Researcher: The target is a thiol-disulfide isomerase from Leptospira: MIVLDFWATWCEPCAKAVPTINEWKHSVSETDFVFRGINTDTTEPLDKIKKDMIRLNMSYPTLLDKDWKMTDFYKVEGIPCVLVFDRSGKIVYRQYGLEKEDLTGLLIRSHVWAKSDLP

The starting nanobody is: EVQLQESGGGLVQAGGSLRLSCAASGSNFDTYDAGWYRQAPGKQREVVAVINTEGITGYVDSVKGRFTISRDNAKNTVYLQMNSLKPEDTAVYYCNVWRTYTGRTDEWGKGTLVTVSS

Computed backbone of the complex, before any changes:
């Protein structure tokens, strides 16, 4: 399973979601789930993005999507947005505003996704 | 564009059973994931059980082994079979549905009250 967290340095709701995503990452198996941020800033310098990752205590690496190729391809229409993919690359979860979701719900859903992803 | 109506709540003694129903109206119910949630007085609404479009289920630990979520796509209905009920299960029970592409809806029904007496 792959978890993508679409965010930007100007997005305060994205920042508020990071503690939940960190705890989610630490509560699931690393063999079952990989967590990555997708930074959607188009003009921010890399050192500002890195400073914000440190300030937010992001426990997962981020990829830069400066040209929005990933954002557009996956039809991400706003941020914060979390996408979850199964091993075949199918989207099994799309959530805008993850700060509205509780951790217990994410863990139960993660269990369902991991079982559905088995051969 | 899905409307939800919960039913089947009531008063039951500890150790008893109830079956909740959630009737969904609208098209393409079989493309939605579903869940049951509950809210006790003075507490936040919490997830109880979820079921995906393939019928795979997940439960909160406090109800695991006692509650069973199921779905009947032909009737556009989600069920919660509640066995071995405890006073701690007393709450208003709500259902919700969502698609993976659009996320969970924020609309909730009125719910159905479950009261478990000791």
């Amino acid at each position: 399973m792959i978890v993508l967290d679409f965010w930007a340095t100007w997005c305060e709701p994205c920042a508020k979601a990071v503690p939940t995503i960190n705890e989610w990452k630490h509560s699931v198996s690393e063999t079952d789930f990989v967590f990555r941020g997708i930074n959607t800033d188009t003009t921010e310098p890399l050192d500002k993005i890195k400073k914000d990752m440190i300030r937010l205590n992001m426990s997962y690496p981020t990829l830069l999507d400066k040209d929005w190729k990933m954002t557009d391809f996956y039809k991400v229409e706003g941020i914060p947005c979390v996408l979850v993919f199964d091993r075949s690359g199918k989207i099994v979860y799309r959530q805008y505003g993850l700060e509205k979701e509780d951790l217990t719900g994410l863990l139960i859903r993660s269990h369902v996704w991991a079982k559905s992803d088995l051969p | 564009e899905v409307q939800l109506q919960e039913s089947g709540g009531g008063l039951v003694q500890a150790g008893g059973s109830l079956r909740l129903s959630c009737a969904a109206s609208g098209s393409n119910f079989d493309t939605y994931d579903a869940g049951w949630y509950r809210q006790a007085p003075g507490k936040q609404r919490e997830v109880v059980a979820v079921i995906n479009t393939e019928g795979i289920t997940g439960y909160v630990d406090s109800v695991k082994g006692r509650f069973t979520i199921s779905r009947d796509n032909a009737k556009n209905t989600v069920y919660l079979q509640m066995n071995s009920l405890k006073p701690e299960d007393t709450a208003v029970y709500y259902c919700n549905v969502w698609r993976t592409y659009t996320g969970r809806t924020d609309e909730w029904g009125k719910g159905t009250l479950v009261t478990v007496s000791s």

Which site are we looking at?

Modeller: A helical stretch of the target from Glu101 to Ser116, beside Ile91 and a strand running from Val92 to Tyr96. Both chains are numbered sequentially, without an antibody scheme. Every structure, and every verdict on whether binding rises, falls or holds, is computed rather than measured. The starting nanobody, our first lead, cannot be placed reliably on the target.

Researcher: Compare the CDR3 mutant Thr100Pro with that lead. Which is predicted to bind more tightly?

Modeller: The mutant, which becomes the current lead. A defined pose appears, with Pro100 against target Val92 and a backbone-to-backbone hydrogen bond to target Arg94. Proline restricts the backbone, so it may hold the loop in a shape that suits the strand.

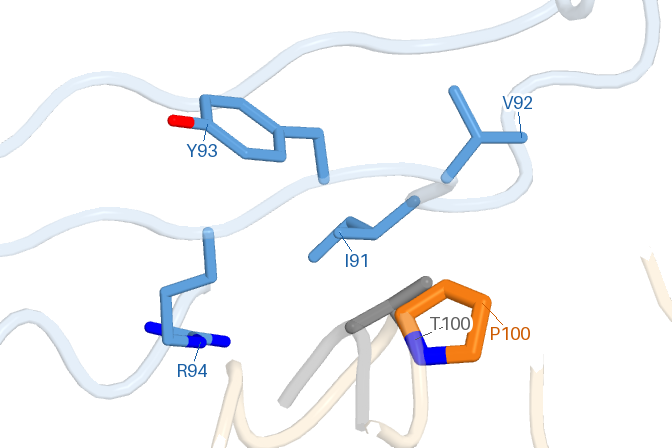
Thr100Pro by target Ile91 to Arg94, with the old side chain gray, the new one orange and target residues blue. Throughout, dashed lines are the polar contacts of just the one model drawn; the text goes by what most predictions agree on, which may be fewer bonds.

Researcher: Is Gly103Trp, also in CDR3, positive, negative or null for predicted affinity?

Modeller: Strongly negative. Gly103 only grazes target Arg94, and with tryptophan the pose becomes uncertain. There may be no room for a large ring.

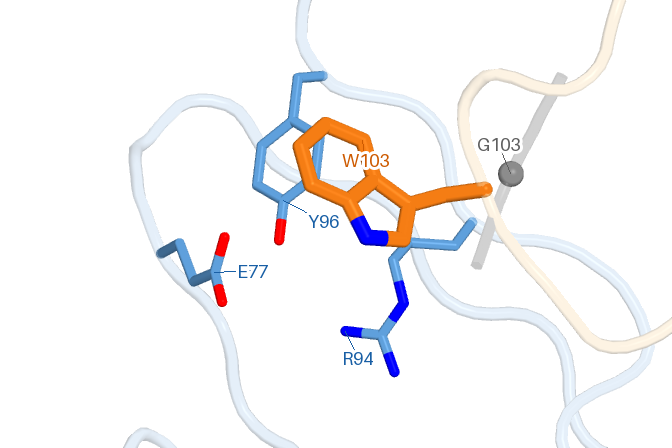
Gly103Trp by target Glu77, Arg94 and Tyr96.

Researcher: Is Gly103Leu predicted to bind worse than the current lead?

Modeller: Yes, far worse. Leucine is smaller than tryptophan, yet a light touch on target Arg94 again gives way to an unreliable pose.

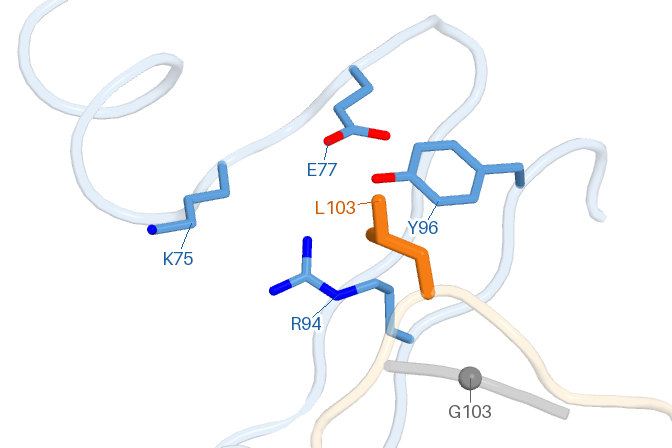
Gly103Leu, overlaid on the earlier pose, by target Arg94 and Tyr96.

Researcher: Between Gly103Gln and the current lead, which should bind more tightly?

Modeller: The lead is predicted to, though by less than before. Glutamine is flexible and polar, yet it too leaves the pose unsettled, so hydrophobicity alone seems not to be the problem.

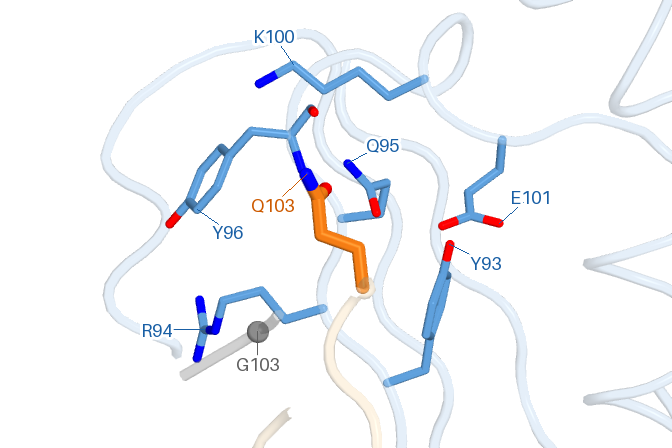
Gly103Gln, overlaid on the earlier pose, by target Tyr93 to Tyr96.

Researcher: How does Asn52Gln in CDR2 rate for predicted affinity?

Modeller: Strongly negative. Asn52 rests on target Val112 and hydrogen-bonds to target Ser116, while the mutant has no dependable pose. An extra methylene probably carries the amide past its partner.

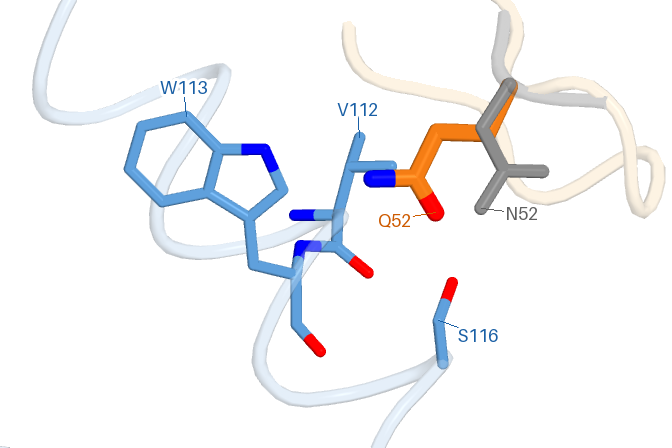
Asn52Gln, overlaid on the earlier pose, by target Val112, Trp113 and Ser116.

Researcher: Is Gly58Phe, in the same loop, expected to bind worse?

Modeller: Yes, much worse. Gly58 skims target Ile108 and Val112. A phenyl ring could in principle suit those hydrophobic neighbours, but the pose is lost, suggesting too little space.

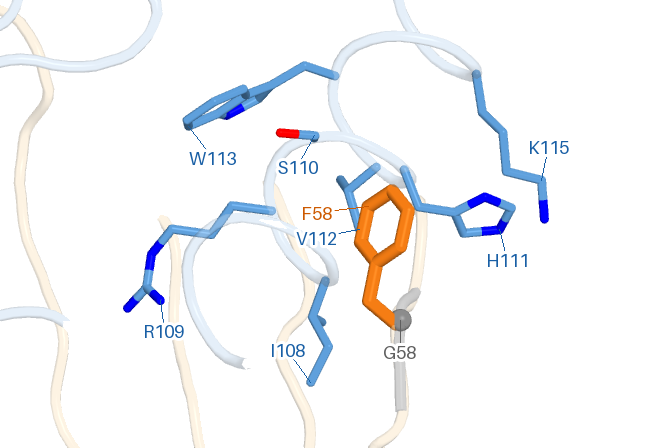
Gly58Phe, overlaid on the earlier pose, by target Ile108 to Lys115.

Researcher: Which is predicted to bind better, Gly103Glu or the current lead?

Modeller: The lead. Glutamate might have paired with target Arg94, which glycine just reaches, but no trustworthy pose emerges.

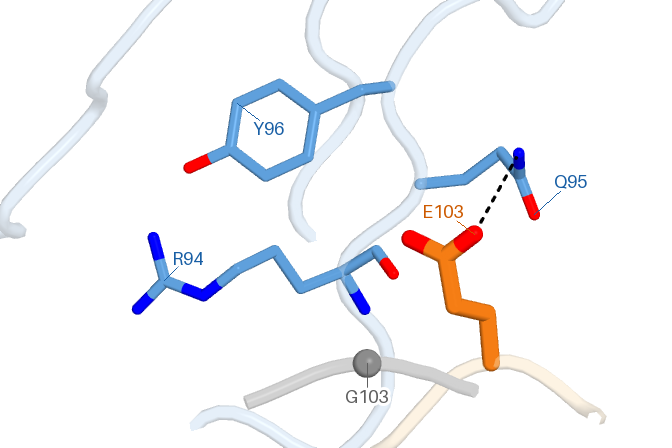
Gly103Glu by target Arg94, Gln95 and Tyr96.

Researcher: How would you rate Tyr101Arg in CDR3?

Modeller: Most likely positive for predicted affinity, and it is carried forward. Both residues lie against target Ile91 and hydrogen-bond through their backbone to target Arg94. Arginine's aliphatic stem can stand in for a ring, but these unchanged contacts do not explain the gain.

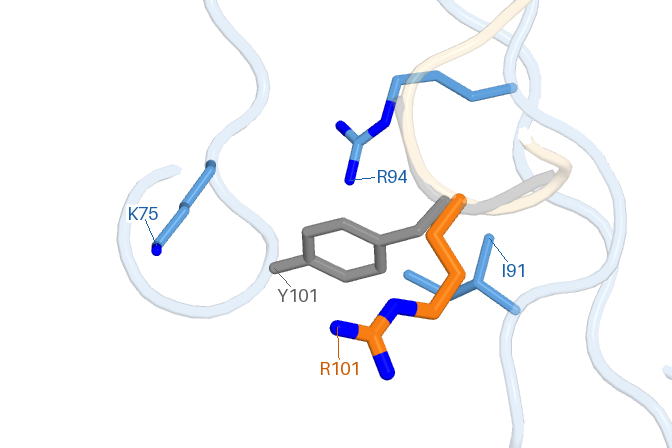
Tyr101Arg by target Lys75, Ile91 and Arg94.

Researcher: Is Glu54Gln in CDR2 predicted to bind worse than the current lead?

Modeller: Yes, so glutamate stays. The replacement removes a negative charge, but both residues merely brush target Ser116, and the contacts offer no reason for the drop.

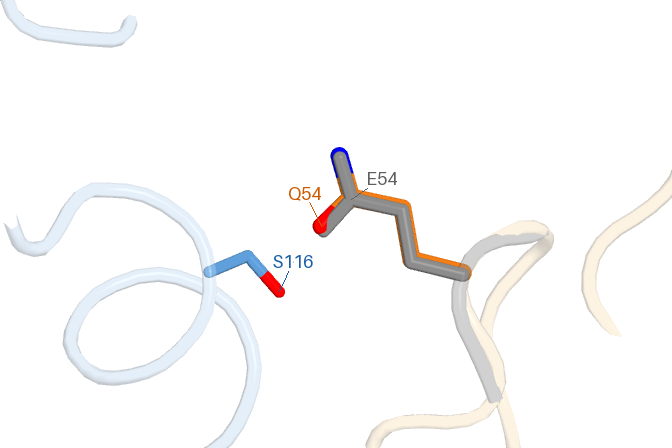
Glu54Gln by target Ser116.

Researcher: Compare the CDR3 mutant Trp98Asp with the current lead. Which binds more tightly in the predictions?

Modeller: The mutant, which takes over as lead. Trp98 leans on target Arg109, whereas Asp98 sits against target Tyr93 and forms salt bridges with target Lys100 and Arg109. A carboxylate plausibly suits that basic patch better than an indole.

The interface also shifts. Binder Tyr37 gains packing and a hydrogen bond with target Glu101, binder Asn96 hydrogen-bonds to target Lys100, and binder Arg104 no longer sits near the like-charged target Arg109. In exchange, binder Val60 leaves target Thr104, and binder Arg101 loses its backbone bond to target Arg94.

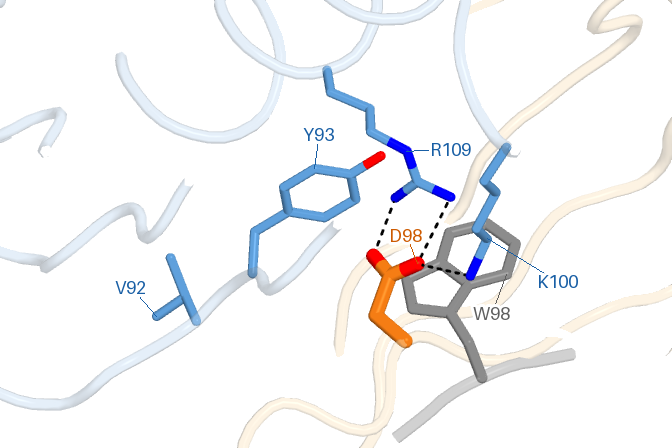
Trp98Asp by target Val92, Tyr93, Lys100 and Arg109.

Researcher: Is Gly58Asn positive, negative or null?

Modeller: Strongly negative for predicted binding. Even this modest polar side chain unsettles the pose, consistent with a tight gap where glycine passes target Ile108 and Val112.

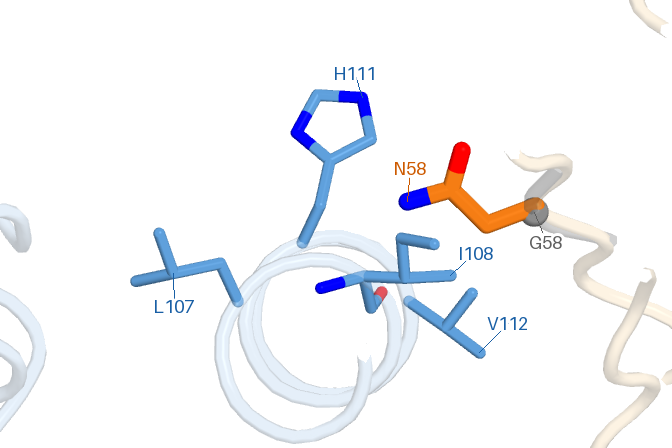
Gly58Asn, overlaid on the earlier pose, by target Ile108, His111 and Val112.

Researcher: On this lead, is Asn52Gln predicted to bind worse?

Modeller: Yes, far worse again. Asparagine's fit with target Val112 and Ser116 gives way to an uncertain pose, so length seems to matter in both backgrounds.

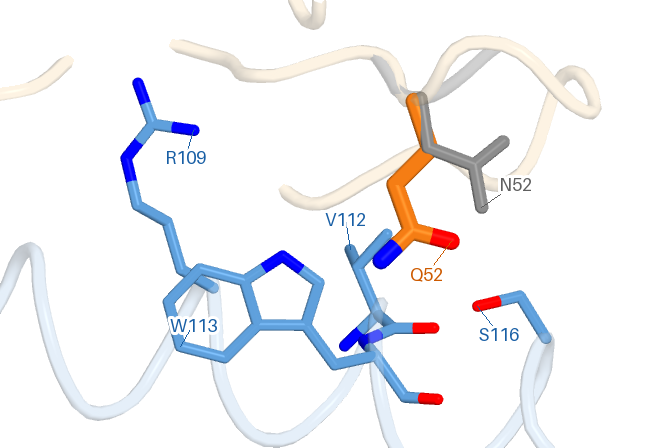
Asn52Gln, overlaid on the earlier pose, by target Arg109, Val112, Trp113 and Ser116.

Researcher: Which should bind more tightly, the CDR3 mutant Arg104Ser or the current lead?

Modeller: Neither; they are predicted to be about equivalent, and arginine stays. It has only a glancing contact with target Tyr96, as serine does with target Tyr96 and Glu77. Neither appears to contribute much.

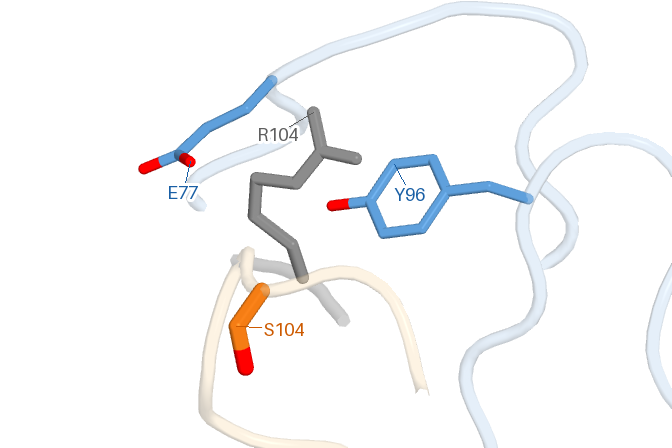
Arg104Ser by target Glu77 and Tyr96.

Researcher: How does the reversion Arg101Tyr rate for predicted affinity?

Modeller: Null, most likely, so the lead stands. Arginine now only brushes target Lys75 and Arg94, while tyrosine settles against target Ile91. Arginine's earlier advantage seems to depend on the surrounding sequence.

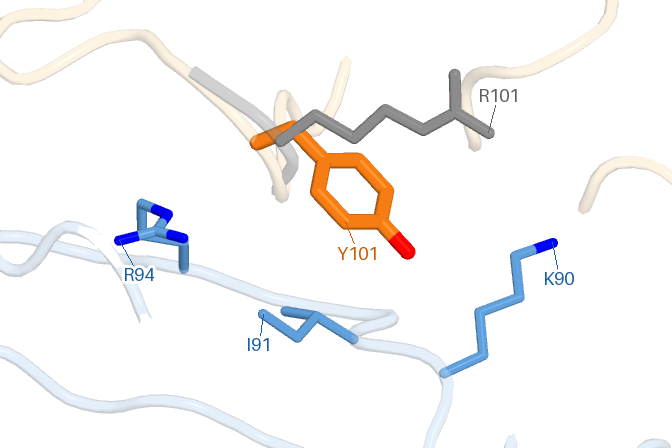
Arg101Tyr by target Lys90, Ile91 and Arg94.

Researcher: Is Asp106Lys in CDR3 expected to bind worse?

Modeller: Yes, by a wide margin. Asp106 lies against target Lys100, while lysine finds no lasting partner, perhaps because like charges repel. Binder Tyr37 and Asn96 lose their hold on target Glu101 and Lys100. The gains do not compensate: binder Val47 meets target Ile108, binder Pro100 bonds to the backbone of target Arg94, and binder Arg101 reaches target Ile91.

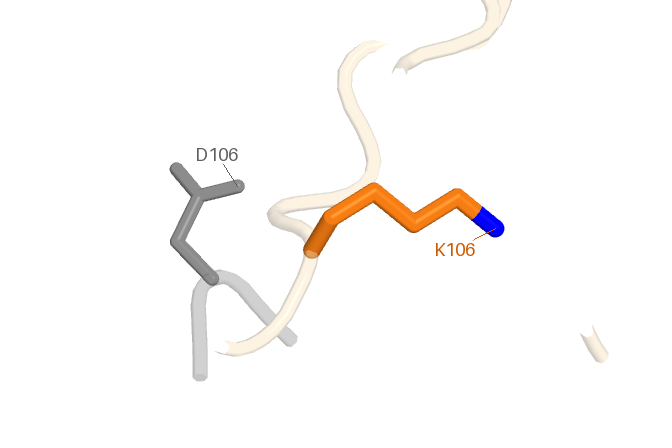
Asp106Lys, with the old binder overlaid on the new pose and no target residue near enough to draw.

Researcher: Between Gly58Tyr and the current lead, which is the tighter predicted binder?

Modeller: The lead, by far. The close approach to target Ile108 and Val112 gives way to an unreliable pose, as with phenylalanine and asparagine. This position probably needs glycine's small size or backbone freedom.

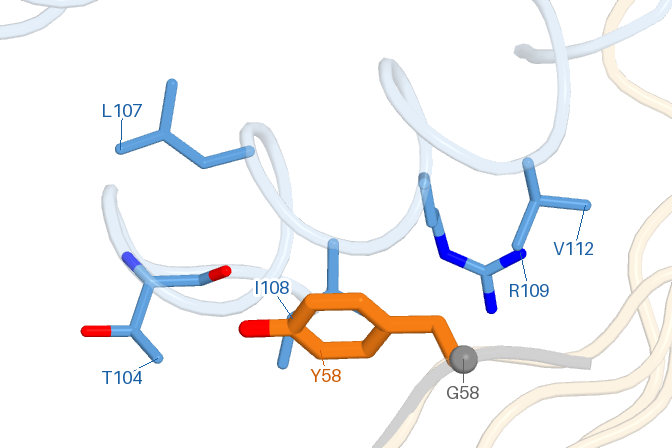
Gly58Tyr, overlaid on the earlier pose, by target Thr104, Ile108 and Val112.

Researcher: How would you rate Glu54Gln on this lead?

Modeller: Most likely positive for predicted affinity, and it is kept. Either residue still just grazes target Ser116, so the contacts cannot explain the reversal. Trp98Asp is the only sequence difference from the earlier attempt, so the effect may depend on overall charge or pose.

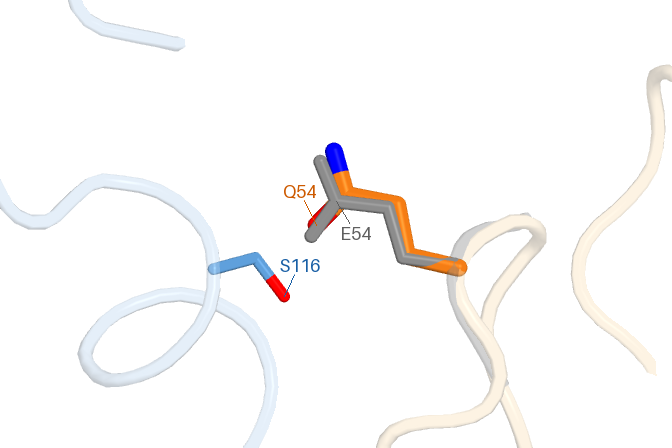
Glu54Gln by target Ser116.

Researcher: Is Gly103Asp predicted to bind worse than the current lead?

Modeller: Yes, far worse. Glycine's slight contact with target Arg94 goes, aspartate makes no consistent contact, and binder Val50 comes off target Arg109. With bulky, polar and acidic replacements all faring badly, the loop may need a conformation that glycine adopts most easily.

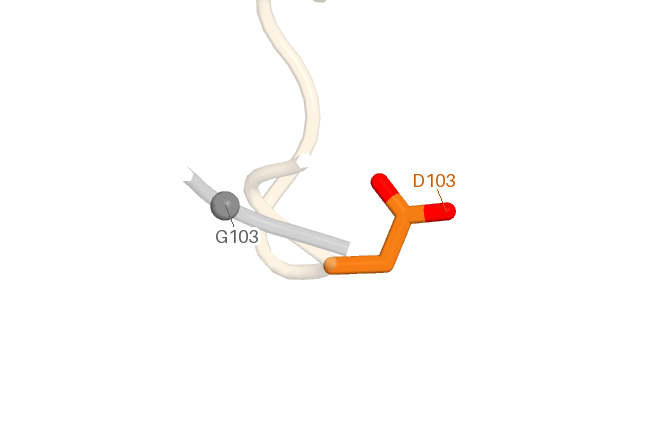
Gly103Asp, with the old binder overlaid on the new pose and no target residue near enough to draw.

Researcher: Compare Thr102Asp in CDR3 with the current lead. Which is predicted to bind more tightly?

Modeller: The lead, by a large margin. Threonine lightly touches target Arg94 and Tyr96, and with aspartate the pose becomes uncertain. A nearby arginine evidently does not guarantee that an acid will fit.

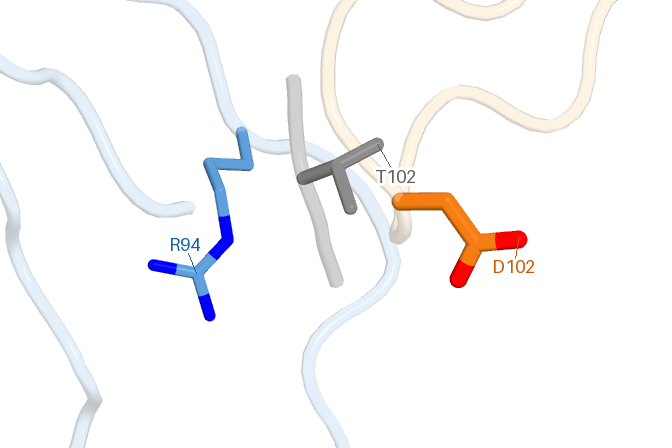
Thr102Asp by target Arg94.

Researcher: Which design is best overall?

Modeller: The one carrying Glu54Gln, Trp98Asp, Thr100Pro and Tyr101Arg. It has a confidently modelled interface and is predicted to bind far better than the start: EVQLQESGGGLVQAGGSLRLSCAASGSNFDTYDAGWYRQAPGKQREVVAVINTQGITGYVDSVKGRFTISRDNAKNTVYLQMNSLKPEDTAVYYCNVDRPRTGRTDEWGKGTLVTVSS

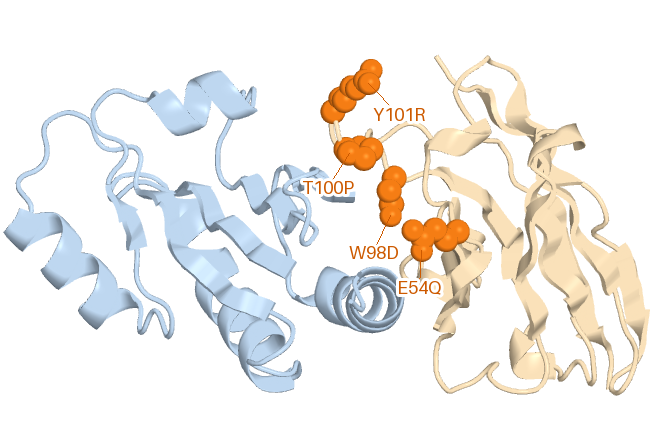
The final complex, with the target pale blue, the binder pale orange and the changed side chains as orange spheres.

Researcher: So what does this target want from a binder?

Modeller: Along the target's helical stretch, the predictions favor a mostly hydrophobic surface: binder Val47 on Thr104 and Gly105, binder Val50 on Ile108 and Arg109, and binder Ile56 on Val112, Lys115 and Ser116. Framework Gln44 rests on target Glu101, and framework Tyr37 now hydrogen-bonds to target Arg109. None of those binder positions is varied here. Binder position 52 favors asparagine's short amide, on target Val112 and bonded to Ser116.

In CDR3, they favor an acid at 98, against target Tyr93 and paired with Arg109, and proline at 100, against target Ile91 and Val92. The backbones of binder residues 100 and 101 hydrogen-bond to target Arg94. Binder positions 101 and 104 tolerate the alternatives tried, while the preference at 54 depends on context. The predictions argue against replacing binder Gly58 or Gly103, lengthening Asn52, putting aspartate at 102, or reversing the charge of Asp106.